A tyrosine stands on a helix of Spt5, an archaeal transcription elongation factor, and it is our landmark for this site. Beside it runs a target strand that pairs with the first strand of an 84-residue minibinder, while the binder's first helix lies across the neighboring surface.

Here is the target: MDTDEGQQKRFYAVRTTIGQEKNAATMIYSRLGKMDLGIQSILVTPELRGYIVIEADDATEIEKVLPGISHIRGIVEGNMEIGEIEKFLEPVSAVAKVNLGDIVEFTSGPFKGSRARVTKVDEAKEEITVVLFEATVPIPVTVSGSDIRVVVKED

And here is the starting binder: MSQRQIEIKAILELARKEPFFLLEFNVSKDGRYVSAKITGENGDILELVIDEDGEIVDLYEYAAGPGKSLAELFYEYAREIERQ

The two are predicted to dock like this:
């Protein structure tokens, strides 16, 4: 058992009934005011349907507040990184300011560090299609807009 | 980082650094607006609407007690993140 001295907290996804995320979070929040638990924050967002995120010392602290709270389906095994949470909070506009002809650099995935020119933007899927600079044959690659950053604007 | 990304990170720092926060967070369908409602342990409230350029186009706060308000803390965290 890994017992932290309270030096850092982790993020846990807690499964809820879809549509009841805010209700469950509000009930948990109300109970926390009367308890001394290692729970720091509760996040509710429409981007995470059927889940809320709770920052806590460990899952055991969350288990202490959950009995009697409606619409809780359980705590998801494992914890989340802050960077994963930040991705859920980024708008669909991750590609909204990406224009055809822009030069982008990959920030993740198998092409990390490479640069490419944007040839297509799919706002509905939040994807872009690019052609890598170093390819001798134009090879179109489609990736998530969150896996790139614009480094040169074509305008 | 864009100004809006700095502000989103500042909202998360509030939730991480201040006890017992409830954070309600929403992105408009077209991605142009981000709204957040932060409720603190003592009933403090901060509501923000941030446009795509990072301008805060709506702000409401309620400070139940003494000390720095959630808005003051938000701006402090945003300034700290911006200077990184």
């Amino acid at each position: 058992m890994d017992t932290d001295e309270g030096q850092q907290k982790r993020f846990y996804a807690v499964r809820t009934t879809i549509g009841q995320e805010k209700n469950a979070a509000t009930m948990i929040y109300s109970r926390l005011g009367k308890m001394d638990l290692g729970i720091q924050s509760i996040l509710v967002t429409p981007e995470l349907r059927g889940y809320i995120v709770i920052e806590a010392d460990d899952a055991t602290e969350i288990e202490k507040v959950l009995p009697g709270i409606s619409h809780i389906r359980g705590i998801v095994e494992g914890n989340m990184e802050i960077g994963e949470i930040e991705k859920f909070l980024e708008p669909v506009s991750a590609v909204a300011k990406v224009n055809l002809g822009d030069i982008v650099e990959f920030t993740s995935g198998p092409f990390k560090g490479s640069r490419a020119r944007v040839t297509k933007v799919d706002e509905a899927k939040e994807e872009i299609t690019v052609v890598l600079f170093e390819a001798t044959v134009p090879i179109p690659v489609t990736v998530s807009g969150s896996d790139i950053r614009v480094v040169v604007k074509e305008d | 980082m864009s100004q809006r990304q700095i502000e989103i990170k500042a909202i998360l720092e509030l939730a991480r650094k201040e006890p017992f926060f409830l954070l309600e967070f929403n992105v408009s369908k077209d991605g142009r607006y981000v709204s957040a409602k932060i409720t603190g342990e003592n009933g403090d409230i901060l509501e923000l609407v941030i446009d795509e350029d990072g301008e805060i186009v709506d702000l409401y706060e309620y400070a139940a007690g003494p000390g720095k308000s959630l808005a003051e803390l938000f701006y402090e965290y945003a300034r700290e993140i911006e200077r990184q």

Every structure and effect we discuss comes from computing and comparing predicted interfaces, with nothing measured.

## Mutant 1: F20R

We begin with F20R, and predicted affinity is essentially unchanged. In this binder loop, phenylalanine rests on the target's L32, I39 and Y29, our landmark. Arginine keeps L32 and trades the other packing for hydrogen bonds, including to the backbone of L32, L37 and I39. The trade seems even, and F20 stays.

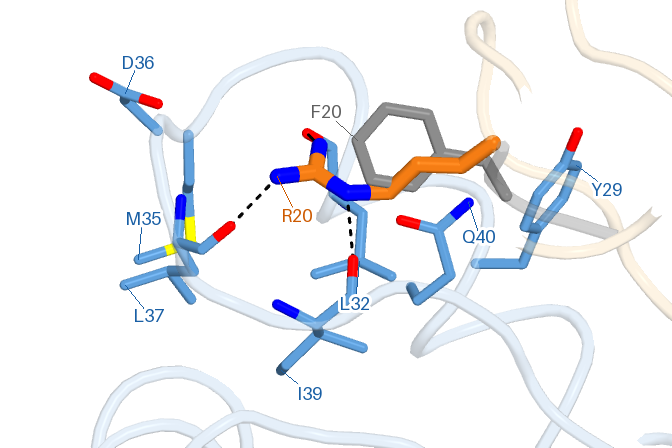
F20R near target Y29, L32, L37 and I39, with the old side chain gray, the new one orange and the target blue. These views use one predicted model apiece and draw its polar contacts as dashes; some don't hold up in repeat predictions, and the text doesn't count them.

## Mutant 2: F25Y

F25Y, in the binder's first strand, brings a large predicted gain. Both rings lie against target L89, and the backbone bonds to V44 and T45 persist. But tyrosine also hydrogen-bonds to the backbone of L89, so its hydroxyl probably adds an anchor without sacrificing packing. We carry Y25 forward.

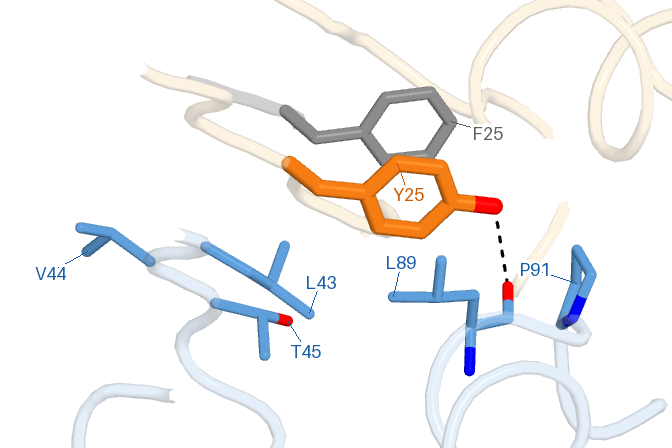
F25Y beside target V44, T45 and L89.

## Mutant 3: L22H

With L22H, the modelled interface deteriorates sharply. This strand leucine nestles against target Y29 and I42, a hydrophobic patch that may suit a polar ring poorly. The mutant cannot be placed reliably, so we have no new contacts to read.

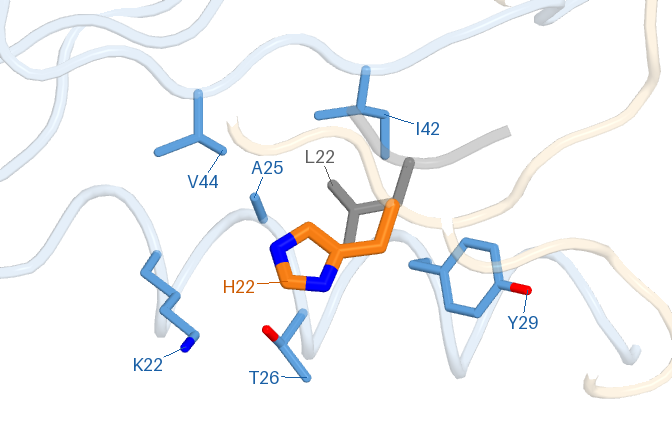
L22H, overlaid on the earlier pose, near target Y29 and I42.

## Mutant 4: L23G

Next door, L23G is predicted to impair binding severely. Leucine pairs its backbone with target I42 and V44 and lays its side chain on L43. Glycine leaves the docking uncertain, plausibly because it removes that side chain and makes the strand floppier.

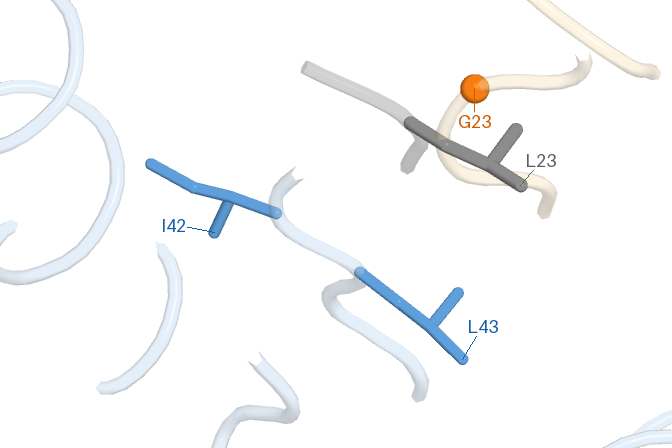
L23G, overlaid on the earlier pose, with target I42 and L43.

## Mutant 5: I8V

In the binder's first helix, I8V lowers predicted affinity. Isoleucine touches target P91, whereas the shorter valine touches L89. Binder R4 also leaves P91, forming a salt bridge with E90, so poorer coverage of the proline may be the cost.

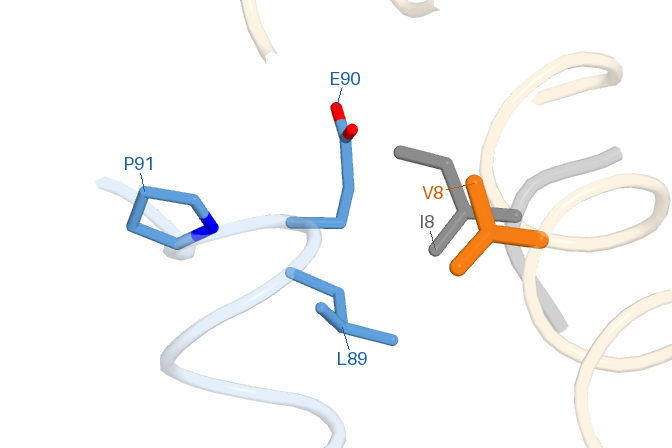
I8V near target L89, E90 and P91.

## Mutant 6: L22D

Back on the strand, L22D gives a large predicted loss. No trustworthy pose emerges, but burying a charge where leucine meets target Y29 and I42 is likely to be expensive.

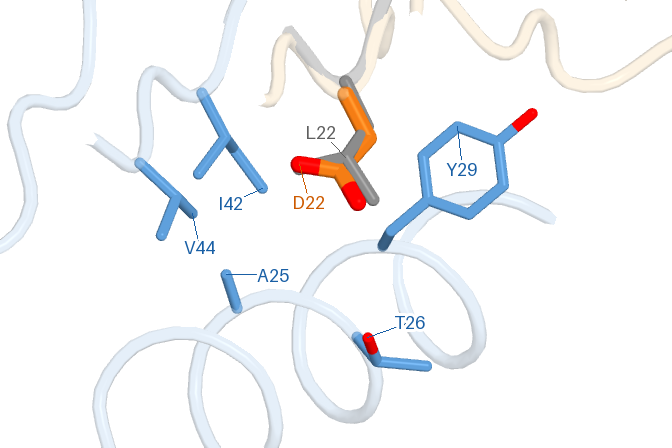
L22D, overlaid on the earlier pose, facing target Y29 and I42.

## Mutant 7: F21A/L22Y

Now two swaps together, F21A/L22Y, and predicted affinity decreases. Alanine preserves the backbone pairing with target Q40 and I42. Tyrosine keeps leucine's partners and adds target A25, T26 and V44, so touching more residues need not help. Crowding at 22 or the missing ring at 21 could be responsible; we cannot separate them.

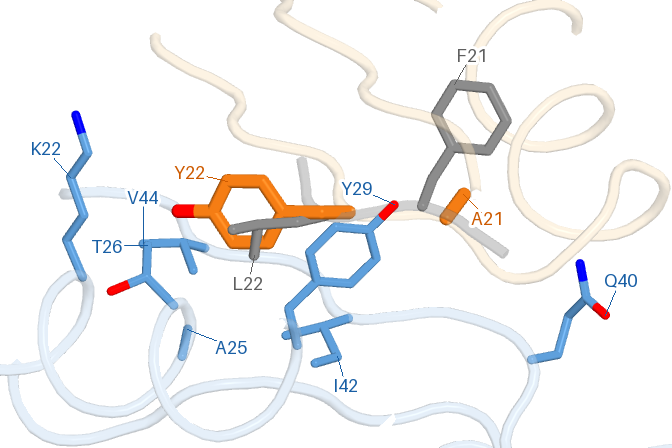
F21A/L22Y among target A25, T26, Y29, Q40, I42 and V44.

## Mutant 8: R16Y/G31Y

R16Y/G31Y makes the modelled interface deteriorate badly. On the binder helix, arginine lies against target F11 and I82 and forms a salt bridge with E55; tyrosine meets target K9 instead. Backbone hydrogen bonds from binder positions 15, 16 and 18 to target Q40 disappear. The new loop tyrosine at 31 settles against target P91 and E126, which glycine only grazes. The losses around the helix look costly, though neither swap is tested alone.

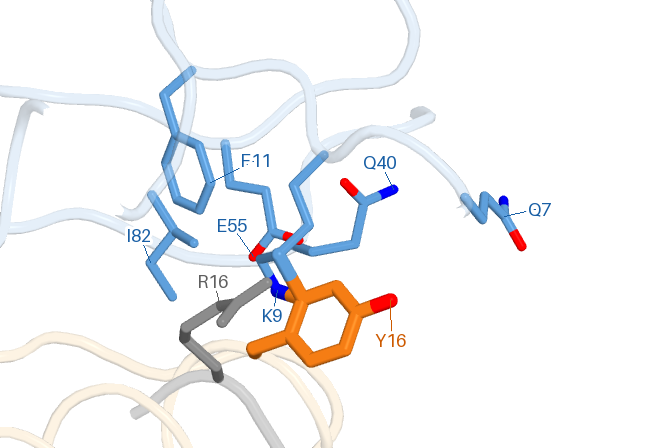
R16Y with target K9, F11, Q40, E55 and I82.

## Mutant 9: Q5N/L23M

For Q5N/L23M, the predicted loss is large. In the helix, asparagine contacts target E90, which glutamine hardly reaches. In the strand, methionine retains leucine's backbone pairing and its contact with target L43. Elsewhere, binder R16 loses target F11 and Q40, but these changes hardly explain so steep a drop.

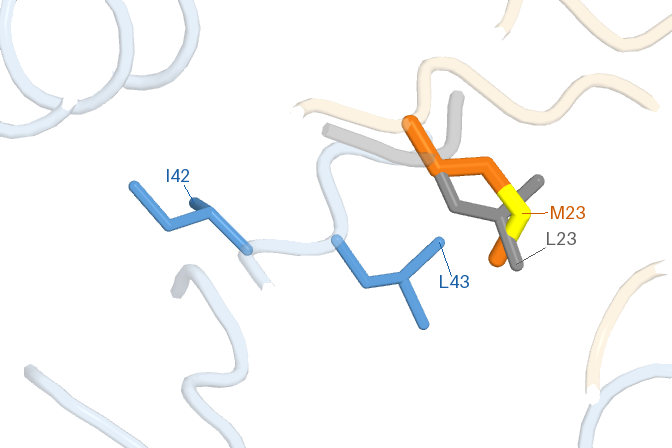
L23M against target I42 and L43.

## Mutant 10: K9E

Predicted affinity decreases steeply with K9E. The lysine on the binder helix forms a salt bridge with target E86. Glutamate presumably turns that attraction into repulsion, although the mutant's placement is too uncertain to confirm it.

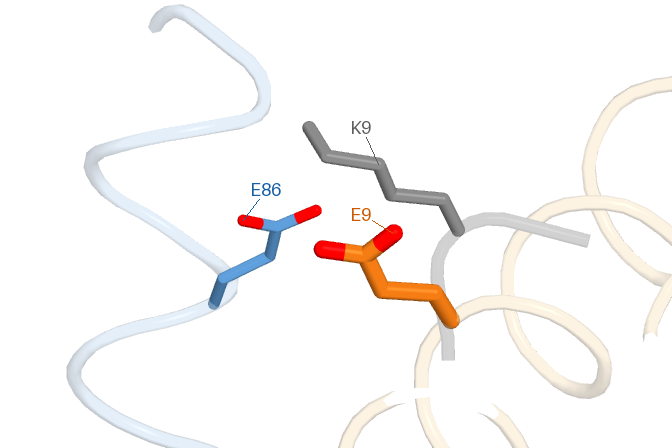
K9E opposite target E86.

## Mutant 11: A15M

With A15M, the modelled interface improves. At this helix position, alanine offers only a backbone hydrogen bond to target Q40. Methionine keeps it and reaches target F11 and S41, packing that apparently outweighs the lost salt bridge between binder R16 and target E55. M15 joins Y25 in the best design so far.

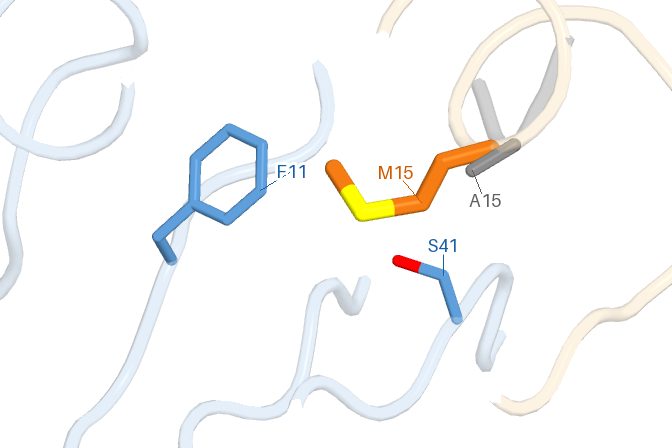
A15M beside target F11 and S41.

## Mutant 12: F21I

F21I is predicted to impair binding greatly. Phenylalanine sits in the binder's first strand, pairing with target Q40 and I42 through its backbone. Isoleucine could in principle do the same, yet the mutant has no dependable pose, and the contacts don't tell us why.

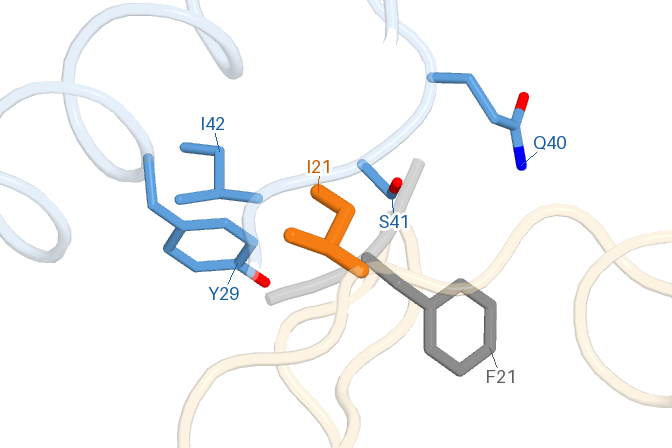
F21I, overlaid on the earlier pose, along target Q40, S41 and I42.

## Mutant 13: G40A

On the binder's second strand, G40A produces a predicted loss. The backbone hydrogen bond to target Y29 survives, and binder R16 even regains target E55. The contacts offer no explanation; perhaps the backbone here prefers glycine's freedom.

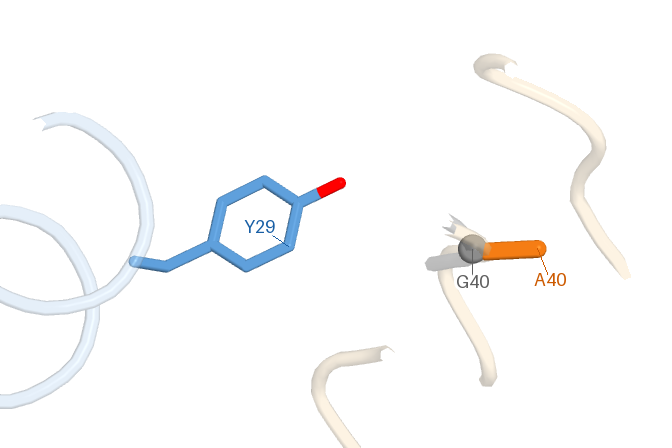
G40A next to target Y29.

## Mutant 14: E24D

E24D decreases predicted affinity dramatically. From the first strand, glutamate lies along target K22 and forms a salt bridge with it. Aspartate has the same charge but is one carbon shorter, and the complex is no longer modelled with confidence. Reach probably matters here.

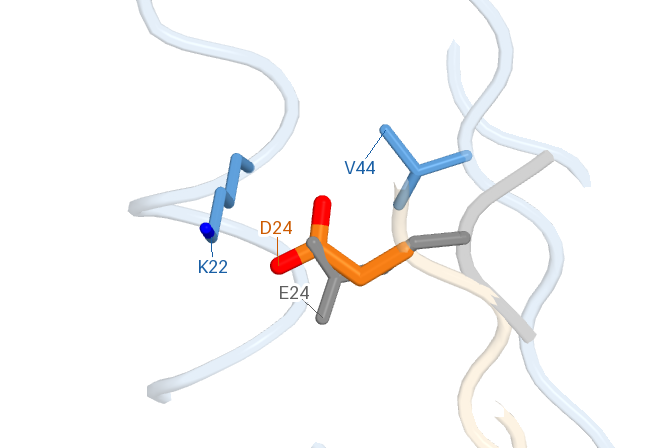
E24D, overlaid on the earlier pose, near target K22 and V44.

## Mutant 15: N26I

The modelled interface deteriorates with N26I. Both side chains rest on target P46, so the contacts leave this unexplained. A small polar residue may simply suit this part of the strand better.

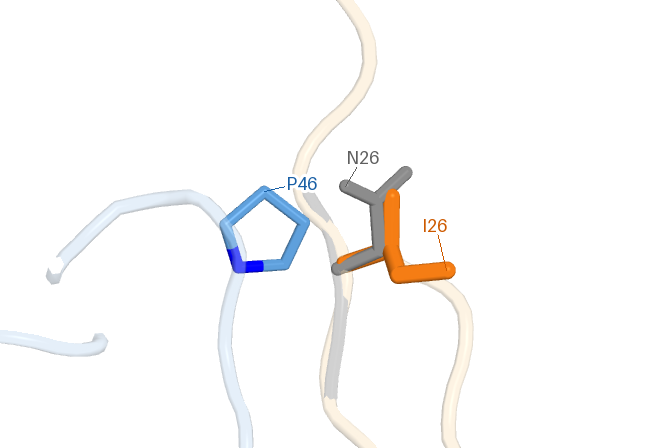
N26I at target P46, with the old binder overlaid on the new pose.

## Mutant 16: F20R/F21I

F20R/F21I combines two swaps we have met, and it is predicted to improve binding greatly. In the best design so far, F20 contacts target Y29, L32, Q40 and I42. Arginine lies along Y29, L32 and G33 and adds a backbone hydrogen bond to Y29, while I21 maintains the strand pairing.

Remember that F20R alone is neutral in the starting design, and F21I alone is a large predicted loss. The neighbors seem to depend on each other, perhaps through how the loop enters the strand. We keep both.

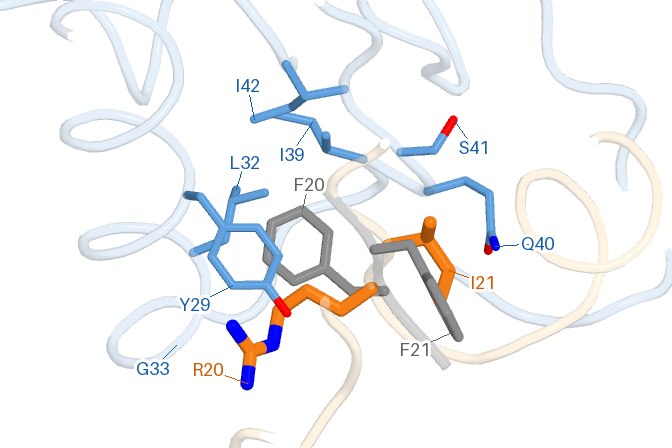
F20R/F21I with target Y29, L32, G33, Q40 and I42.

## What this target wants

The best design overall carries A15M/F20R/F21I/F25Y, with a confidently modelled interface and a large predicted gain over the start.

Its sequence is: MSQRQIEIKAILELMRKEPRILLEYNVSKDGRYVSAKITGENGDILELVIDEDGEIVDLYEYAAGPGKSLAELFYEYAREIERQ

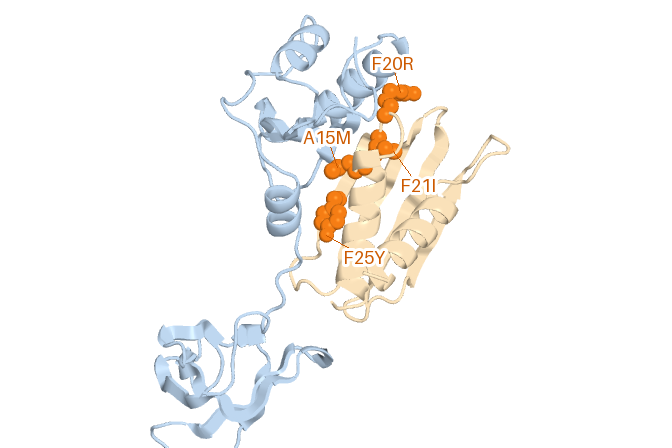
The whole final complex, with the target pale blue, the binder pale orange and side chains that differ from the start as orange spheres.

So what do the predictions favor? First, a binder strand whose positions 21, 23 and 25 pair with the backbone of target Q40, I42 and V44. Along it, they favor leucine at 22 against target Y29 and I42, leucine at 23 on L43, and a tyrosine at 25 that both covers L89 and hydrogen-bonds to its backbone.

Around that core, they favor complementary charges with enough reach: binder E24 for target K22, and binder K9 for target E86. The binder helix does best with I8 on target P91, a long hydrophobic M15 on F11, and R16 retained. Near our landmark tyrosine, binder R20 and I21 are favored as a pair.

The predictions argue against histidine or aspartate at 22, glycine at 23, a reversed charge at 9, shorter side chains at 8 and 24, alanine at 40, isoleucine at 26, and isoleucine at 21 without its arginine neighbor.